# Side-chain swaps in a nanobody against a TIGR04076 family protein

The target, a TIGR04076 family protein from the TACK group: MPYRVILTVVESRGDCPYYKVGDKIVFEEAEIVKEKSGKLCLYAIVGMAPYLTALCRDTPQEDWINRKEVIQCPDVNRPVIFKVERERI

The starting binder, a nanobody (VHH): QLQLVETGGGLVKPGGSLRLSCVVSGFLVSFGLLAWVRQAPGKELEWVSSIRVDRGTIYYEDSVKGRFTISTDNAKNTLYLQMSSLKPEDTAVYYCARARVLSDELAYWGQGTQVTVSS

In silico complex, binder last:
């Protein structure tokens, strides 16, 4: 059964033009749920995609993806950090 | 920018109360480890209390347990320390601090607010 993955910005150093603390991005399988999401930064979404595809699926318990509490955009200097939450759908 | 700004310090008589506030920007008070740390004149930093809202945990140093209460207001992104039954030995500069994500290492600090307990 797939998960709805909810990303919430928990840390941003203030320079990001797209994301503020508290902003969300919501995913259901291959869909970005636009009505439940803030801005859709291309770099953030593409950079996090490998995590998101695994997070949306029901994987074996021991898979490291199930211990992933936070993920980040690829900005090396000023990353936006998202906490990961999941809901069964 | 990551910022922590303490307010609410002042002069109070023994037995009195104060509420310290720490307004933060750049991170959610509801995620990660936040702490109050104090330093009395000429003494080392002393950890006072910490909270992880996302994990439902709160901890106090023994000497303040029962007298101090740590809390957050998520809507205002503010950390609080309610201090009651204040004693002269509570006199210190009080700092609000936050650990790095997924760490217990306090890395981000406010400027501090002075609390003075004296007759």

The site centres on the target's Val10, Glu11, Ser12, Val70, Ile81 and Lys83 in strands, with Arg13, Val21 and Glu69 in loops. The binder meets this mix of hydrophobic and charged residues with its N-terminus and all three CDR loops. Numbering is sequential along each chain.

Every structure and outcome here is computed, and none comes from measurement. Each round is compared with the working design, the best so far.

## Round 1: F27N

Q: Can I order F27N without worrying about losing binding?

A: No, predicted binding drops sharply. In CDR1, the binder's Phe27 rests against target Glu11. With the smaller, polar asparagine, no reliable binding arrangement emerges, so the ring may help seat the loop. Phe27 stays.

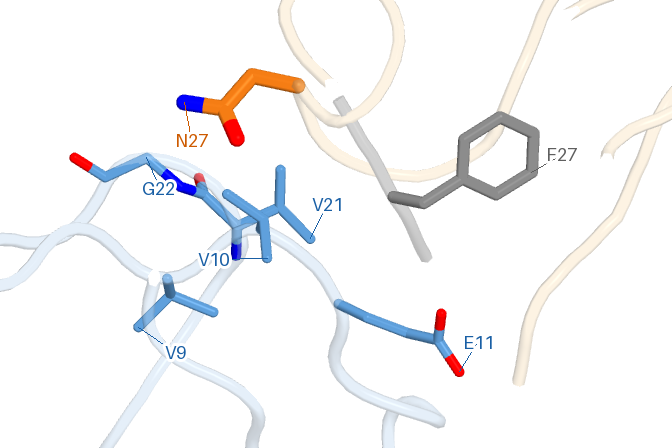
F27N laid onto the earlier pose near target Val10, Glu11 and Val21, with the old side chain gray, the new one orange and target residues blue. Only one of the repeated predictions is pictured each time, with dashes for its possible hydrogen bonds; a bond that most other predictions lack is treated as absent in the text.

## Round 2: V101I

Q: Is V101I likely to make the binder stickier?

A: Yes, it is predicted to be stickier. In CDR3, Val101 touches target Val70 and Ile81, whereas isoleucine touches only Ile81. An extra carbon plausibly suits this hydrophobic patch, but the contacts do not explain the gain. V101I joins the working design.

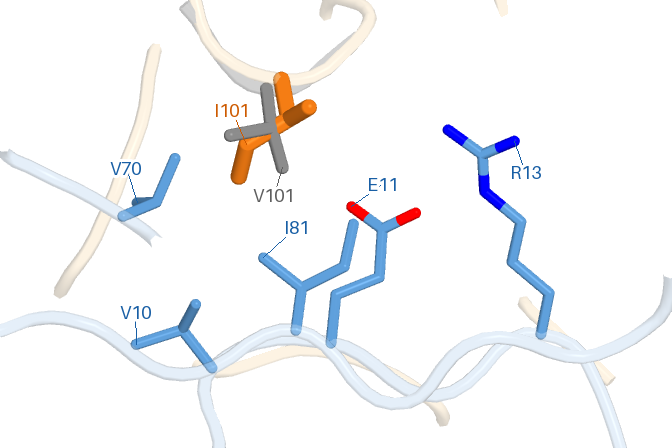
V101I near target Val70 and Ile81.

## Round 3: R55K and L102Y

Q: Suppose R55K and L102Y are introduced. What happens to binding?

A: It is predicted to weaken. Lys55 in CDR2 preserves arginine's salt bridge to target Glu69. Tyr102 in CDR3 keeps leucine's contact with target Val70 and adds a hydrogen bond to its backbone, while binder Ile101 reaches target Glu11. These contacts leave the loss unexplained. Neither swap is kept.

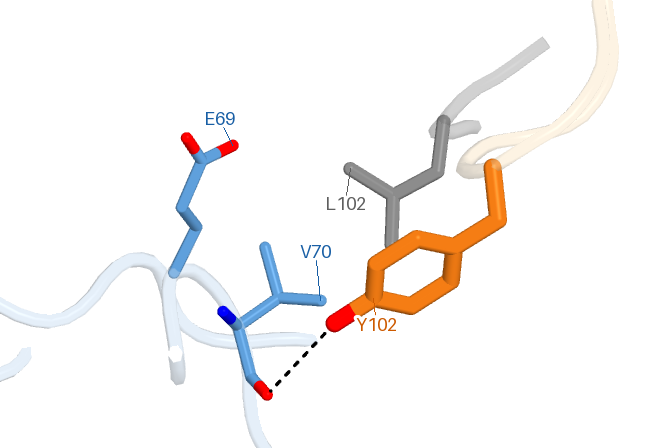
L102Y near target Glu69 and Val70.

## Round 4: F31Y and R55E

Q: Do F31Y and R55E make this binder stickier?

A: No, it is modelled as far less sticky. Beforehand, Phe31 in CDR1 lies against target Val10, Val70 and Lys83, and binder Arg55 pairs with target Glu69. Afterwards, the binder cannot be placed with confidence. Repulsion between the two glutamates is a plausible cause, though neither swap is isolated. Both are dropped.

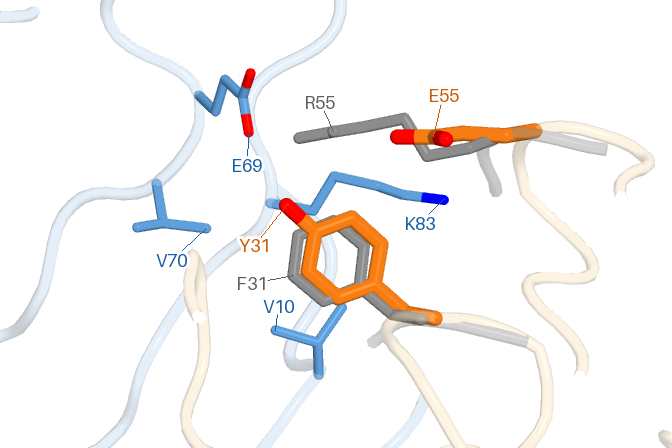
F31Y and R55E with target Val10, Glu69, Val70 and Lys83.

## Round 5: L102Y

Q: Can I order L102Y alone without risking binding?

A: No, binding is expected to drop. The binder's Leu102 touches target Val70, but tyrosine finds no lasting partner here, suggesting that the ring fits this version of CDR3 poorly. Leucine stays.

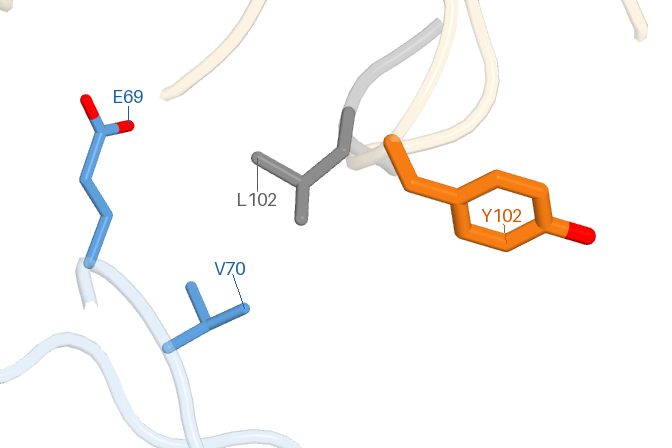
L102Y beside target Glu69 and Val70.

## Round 6: R55K

Q: Is R55K alone likely to make the binder stickier?

A: No, predicted binding is about unchanged. Lysine keeps the salt bridge to target Glu69, so either positive side chain seems adequate. Binder Leu102 gains contact with Glu69 as binder Ile101 loses target Ile81. The working design retains Arg55.

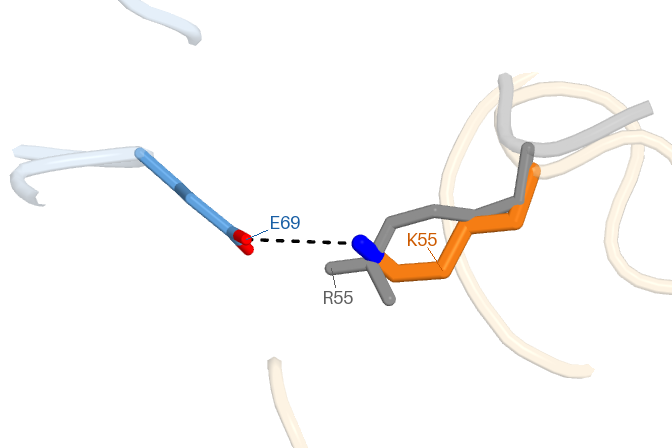
R55K beside target Glu69.

## Round 7: F31Y, R100D and L102Y

Q: Suppose F31Y, R100D and L102Y go in together. What happens to binding?

A: It is predicted to improve greatly. In CDR3, Arg100 has no stable target contact, whereas Asp100 forms a salt bridge with target Arg13. Binder Tyr102 leaves target Val70 for Ile81 and hydrogen-bonds to target Gln72. Binder Tyr31 preserves phenylalanine's contacts, and binder Leu28 and Ile101 pick up target Gly22 and Glu11, respectively.

The charge reversal may settle CDR3 where tyrosine becomes useful, but no single swap can claim the gain. All three are carried forward.

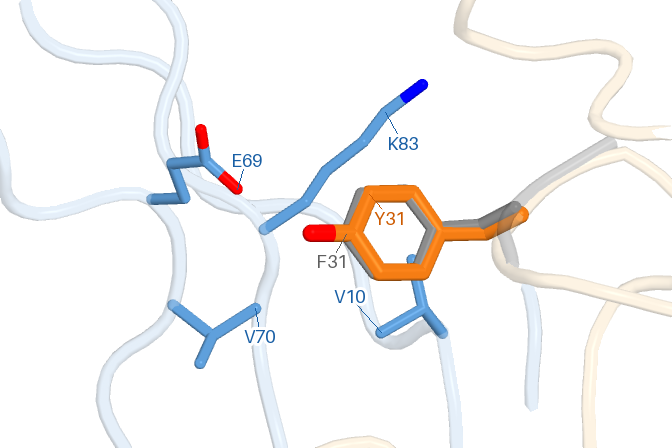
F31Y among target Val10, Val70 and Lys83.

## Round 8: L28Y, R55Y and I101V

Q: Can I order L28Y, R55Y and I101V without losing binding?

A: No, predicted binding falls steeply, and no convincing complex forms. In the working design, CDR1's Leu28 touches target Val10, Val21 and Gly22, binder Arg55 pairs with target Glu69, and binder Ile101 meets target Glu11, Val70 and Ile81. Crowding, lost charge and reduced packing could each contribute. All three swaps are discarded.

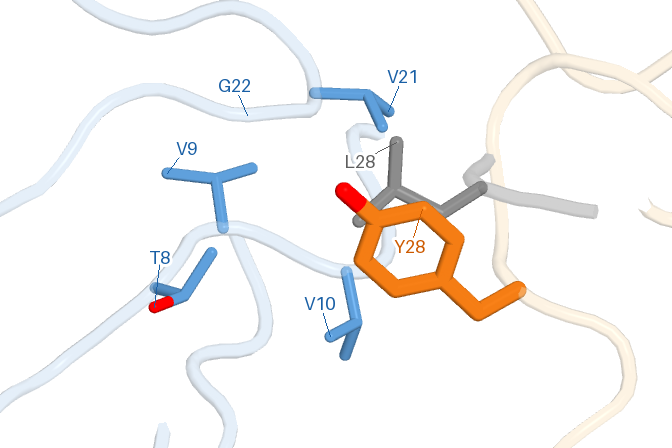
L28Y near target Val10, Val21 and Gly22.

## Round 9: Y102F

Q: Is Y102F likely to make the binder stickier?

A: No, it is predicted to be less sticky. Phenylalanine still leans on target Ile81 but loses the hydrogen bond to target Gln72. Only a hydroxyl is removed, so that bond probably matters. Tyr102 stays.

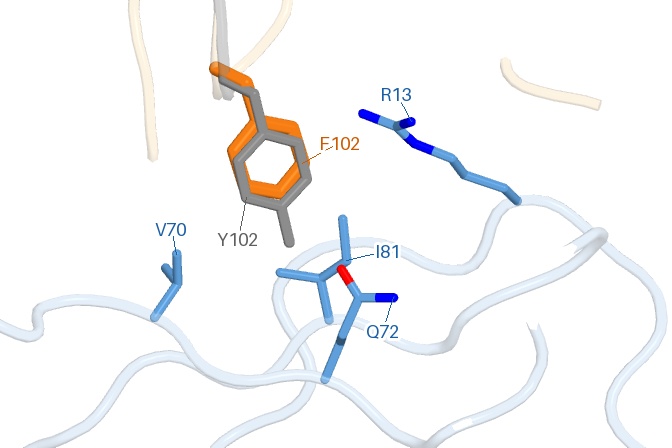
Y102F near target Gln72 and Ile81.

## Round 10: R52N

Q: Does R52N make this binder stickier?

A: No, it is modelled as about equally sticky. Neither residue at this CDR2 position holds a target contact, which may explain the tolerance. Binder Tyr102 gains target Arg13, while binder Ile101 loses target Glu11. The swap is not adopted.

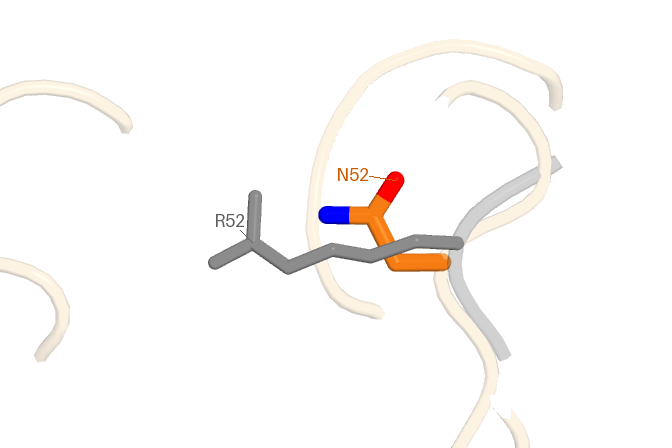
R52N, with no target residue close enough to draw.

## Round 11: G26A and Y31A

Q: Suppose G26A and Y31A are introduced. How does binding respond?

A: It is expected to weaken greatly. Like glycine, Ala26 in CDR1 makes a backbone hydrogen bond with target Ser12. Binder Ala31 keeps target Val10 but loses Val70 and Lys83, and binder Leu2, Leu28 and Ile101 also shed contacts. The missing ring is a likely cause, though G26A may contribute. Neither is kept.

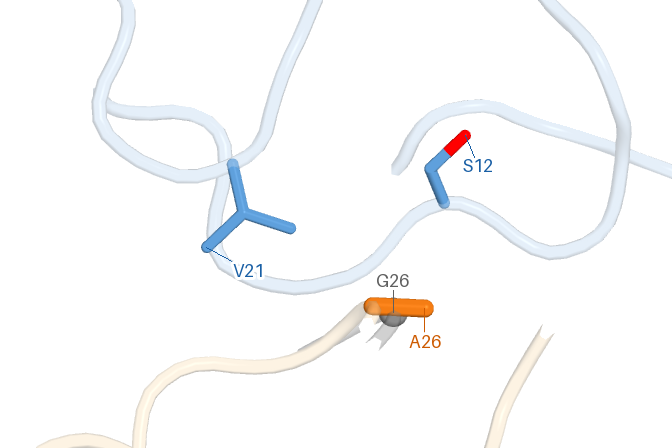
G26A near target Ser12 and Val21.

## Round 12: Y31M

Q: Does Y31M make this binder stickier?

A: No, it is predicted to be far less sticky. Methionine also keeps target Val10 while losing Val70 and Lys83, and binder Leu28 and Ile101 slip off target Gly22 and Glu11. A flexible hydrophobic chain apparently cannot replace a broad, flat ring. Tyr31 stays.

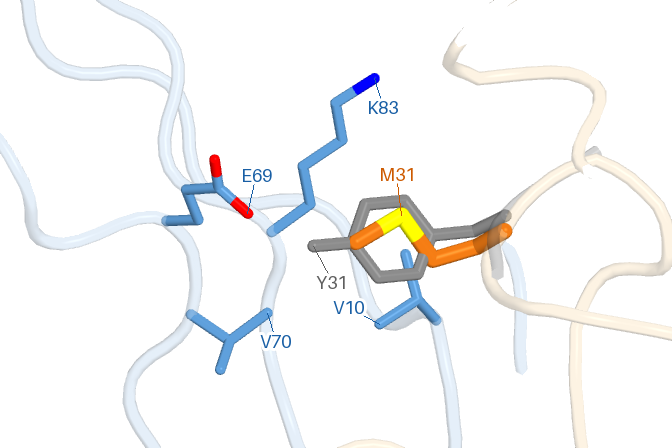
Y31M among target Val10, Val70 and Lys83.

## Round 13: L34T and S103T

Q: Can I order L34T and S103T without worrying about binding?

A: Yes, predicted binding improves. Neither position 34 in CDR1 nor 103 in CDR3 steadily touches the target, before or after, and binder Leu28 loses target Gly22. The contacts offer no explanation, though the branched threonines might influence loop shape. Both enter the working design.

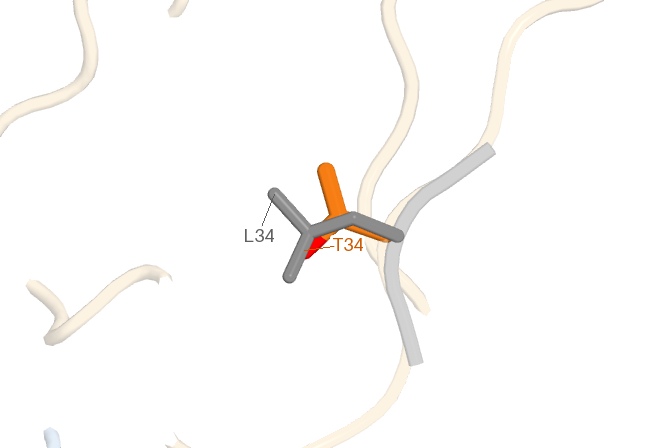
L34T, with no target residue near enough to show.

## Round 14: F27S

Q: Is F27S likely to make the binder stickier?

A: No, it is expected to be less sticky. Serine still touches target Glu11, and adds hydrogen bonds to it and to the backbone of target Val10. Such bonds compete with water and may not repay the loss of the ring's surface. Phe27 stays.

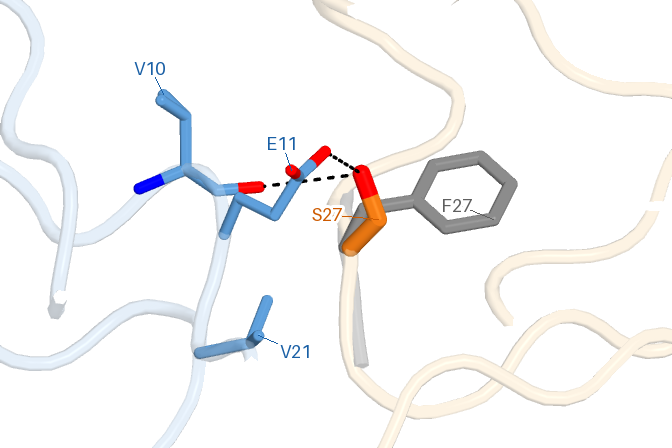
F27S near target Val10, Glu11 and Val21.

## Round 15: Y31N and Y102R

Q: Suppose Y31N and Y102R are made. What happens to binding?

A: Computed binding weakens greatly, and the binder's placement becomes uncertain. The swaps remove both rings lying against target Val70, along with the hydroxyl bonded to target Gln72. Strongly polar replacements probably suit this patch poorly, though their effects cannot be separated. Both tyrosines remain.

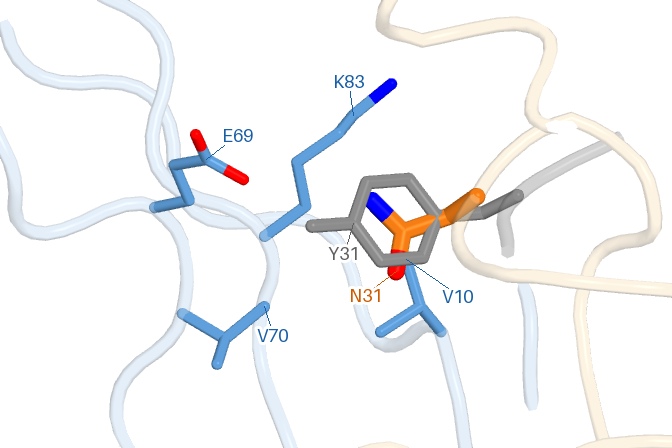
Y31N among target Val10, Val70 and Lys83.

## Round 16: G26S and L28S

Q: Do G26S and L28S make this binder stickier?

A: No, it is modelled as far less sticky. The backbone hydrogen bonds to target Ser12 and Val10 survive, but binder Ser28 loses leucine's contact with target Val21. Backbone pairing alone seems insufficient, and either the lost packing or the loss of glycine's flexibility could be responsible. Both swaps are dropped.

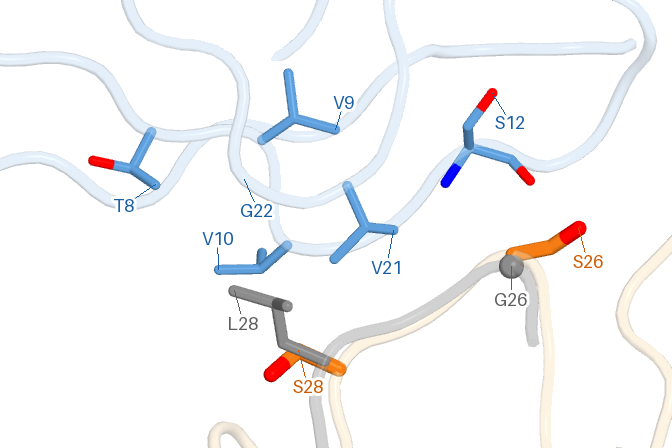
L28S and G26S near target Val10, Ser12 and Val21.

## Round 17: R55K

Q: Can I order R55K in this working design without losing binding?

A: Yes, predicted binding holds about steady. Lysine again takes over the salt bridge to target Glu69, suggesting that charge matters more than exact shape. With no clear gain, Arg55 stays.

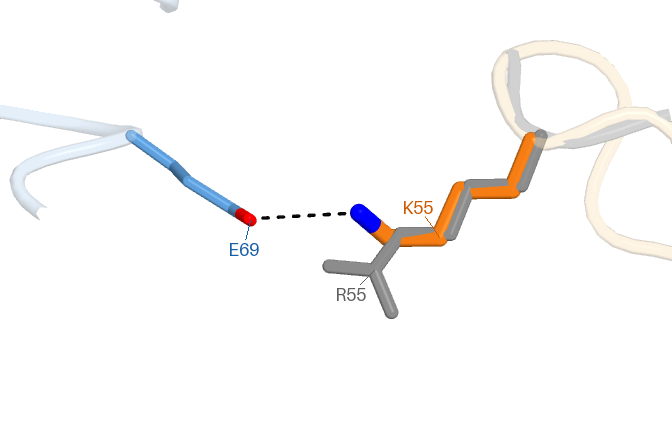
R55K near target Glu69.

## Round 18: I101Y

Q: Is I101Y likely to make the binder stickier?

A: No, it is predicted to be far less sticky. Binder Ile101 nestles against target Glu11, Val70 and Ile81. Tyrosine keeps only Val70 of these and hydrogen-bonds to target Glu69, suggesting that it is too bulky for the original space. Isoleucine stays.

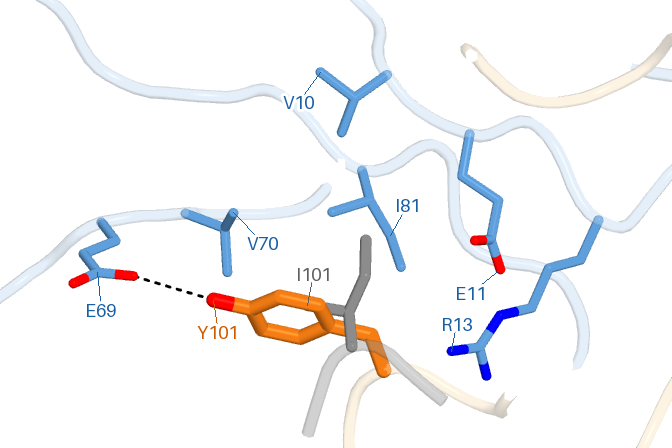
I101Y among target Glu11, Glu69, Val70 and Ile81.

## The final design

The best design comes from round 13 and carries F31Y, L34T, R100D, V101I, L102Y and S103T. It is predicted to bind far better than the start, with a confidently modelled interface.

Its sequence: QLQLVETGGGLVKPGGSLRLSCVVSGFLVSYGLTAWVRQAPGKELEWVSSIRVDRGTIYYEDSVKGRFTISTDNAKNTLYLQMSSLKPEDTAVYYCARADIYTDELAYWGQGTQVTVSS

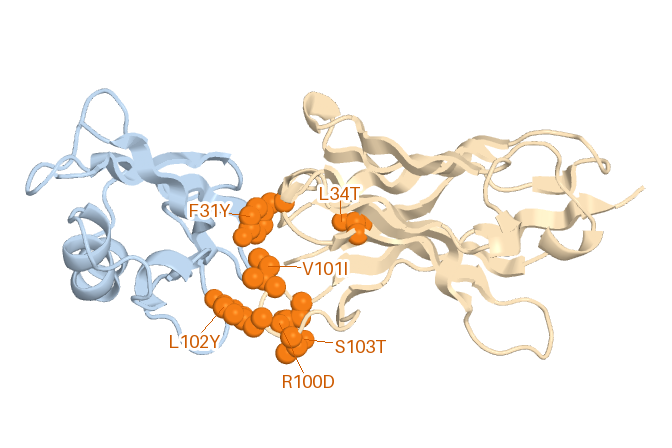
The final complex, with the target pale blue, the binder pale orange and side chains that differ from the start as orange spheres.

## What this target wants from a binder

The predictions favor a CDR1 whose Gly26 and Leu28 pair with the backbone of target Ser12 and Val10, supported by hydrophobic side chains. Binder Phe27 covers target Glu11, Leu28 reaches target Val21, and an aromatic ring at binder position 31 spans target Val10, Val70 and Lys83. In CDR3, they favor isoleucine at 101 and, alongside Tyr31 and Asp100, a tyrosine at 102 that bonds to target Gln72.

They also favor matched charges: binder Arg98 against target Glu11, binder Asp100 against target Arg13, and arginine or lysine at binder position 55 against target Glu69. The binder's threonines at 34 and 103, tested only together, seem to help indirectly.

The predictions argue against small polar residues at binder position 27, losing the ring at 31, a bulky ring at 101 and removing the hydroxyl at 102. Replacing Leu28 or the positive charge at 55 also looks risky, though both are tested only in combinations. New hydrogen bonds do not appear to make up for lost hydrophobic fit.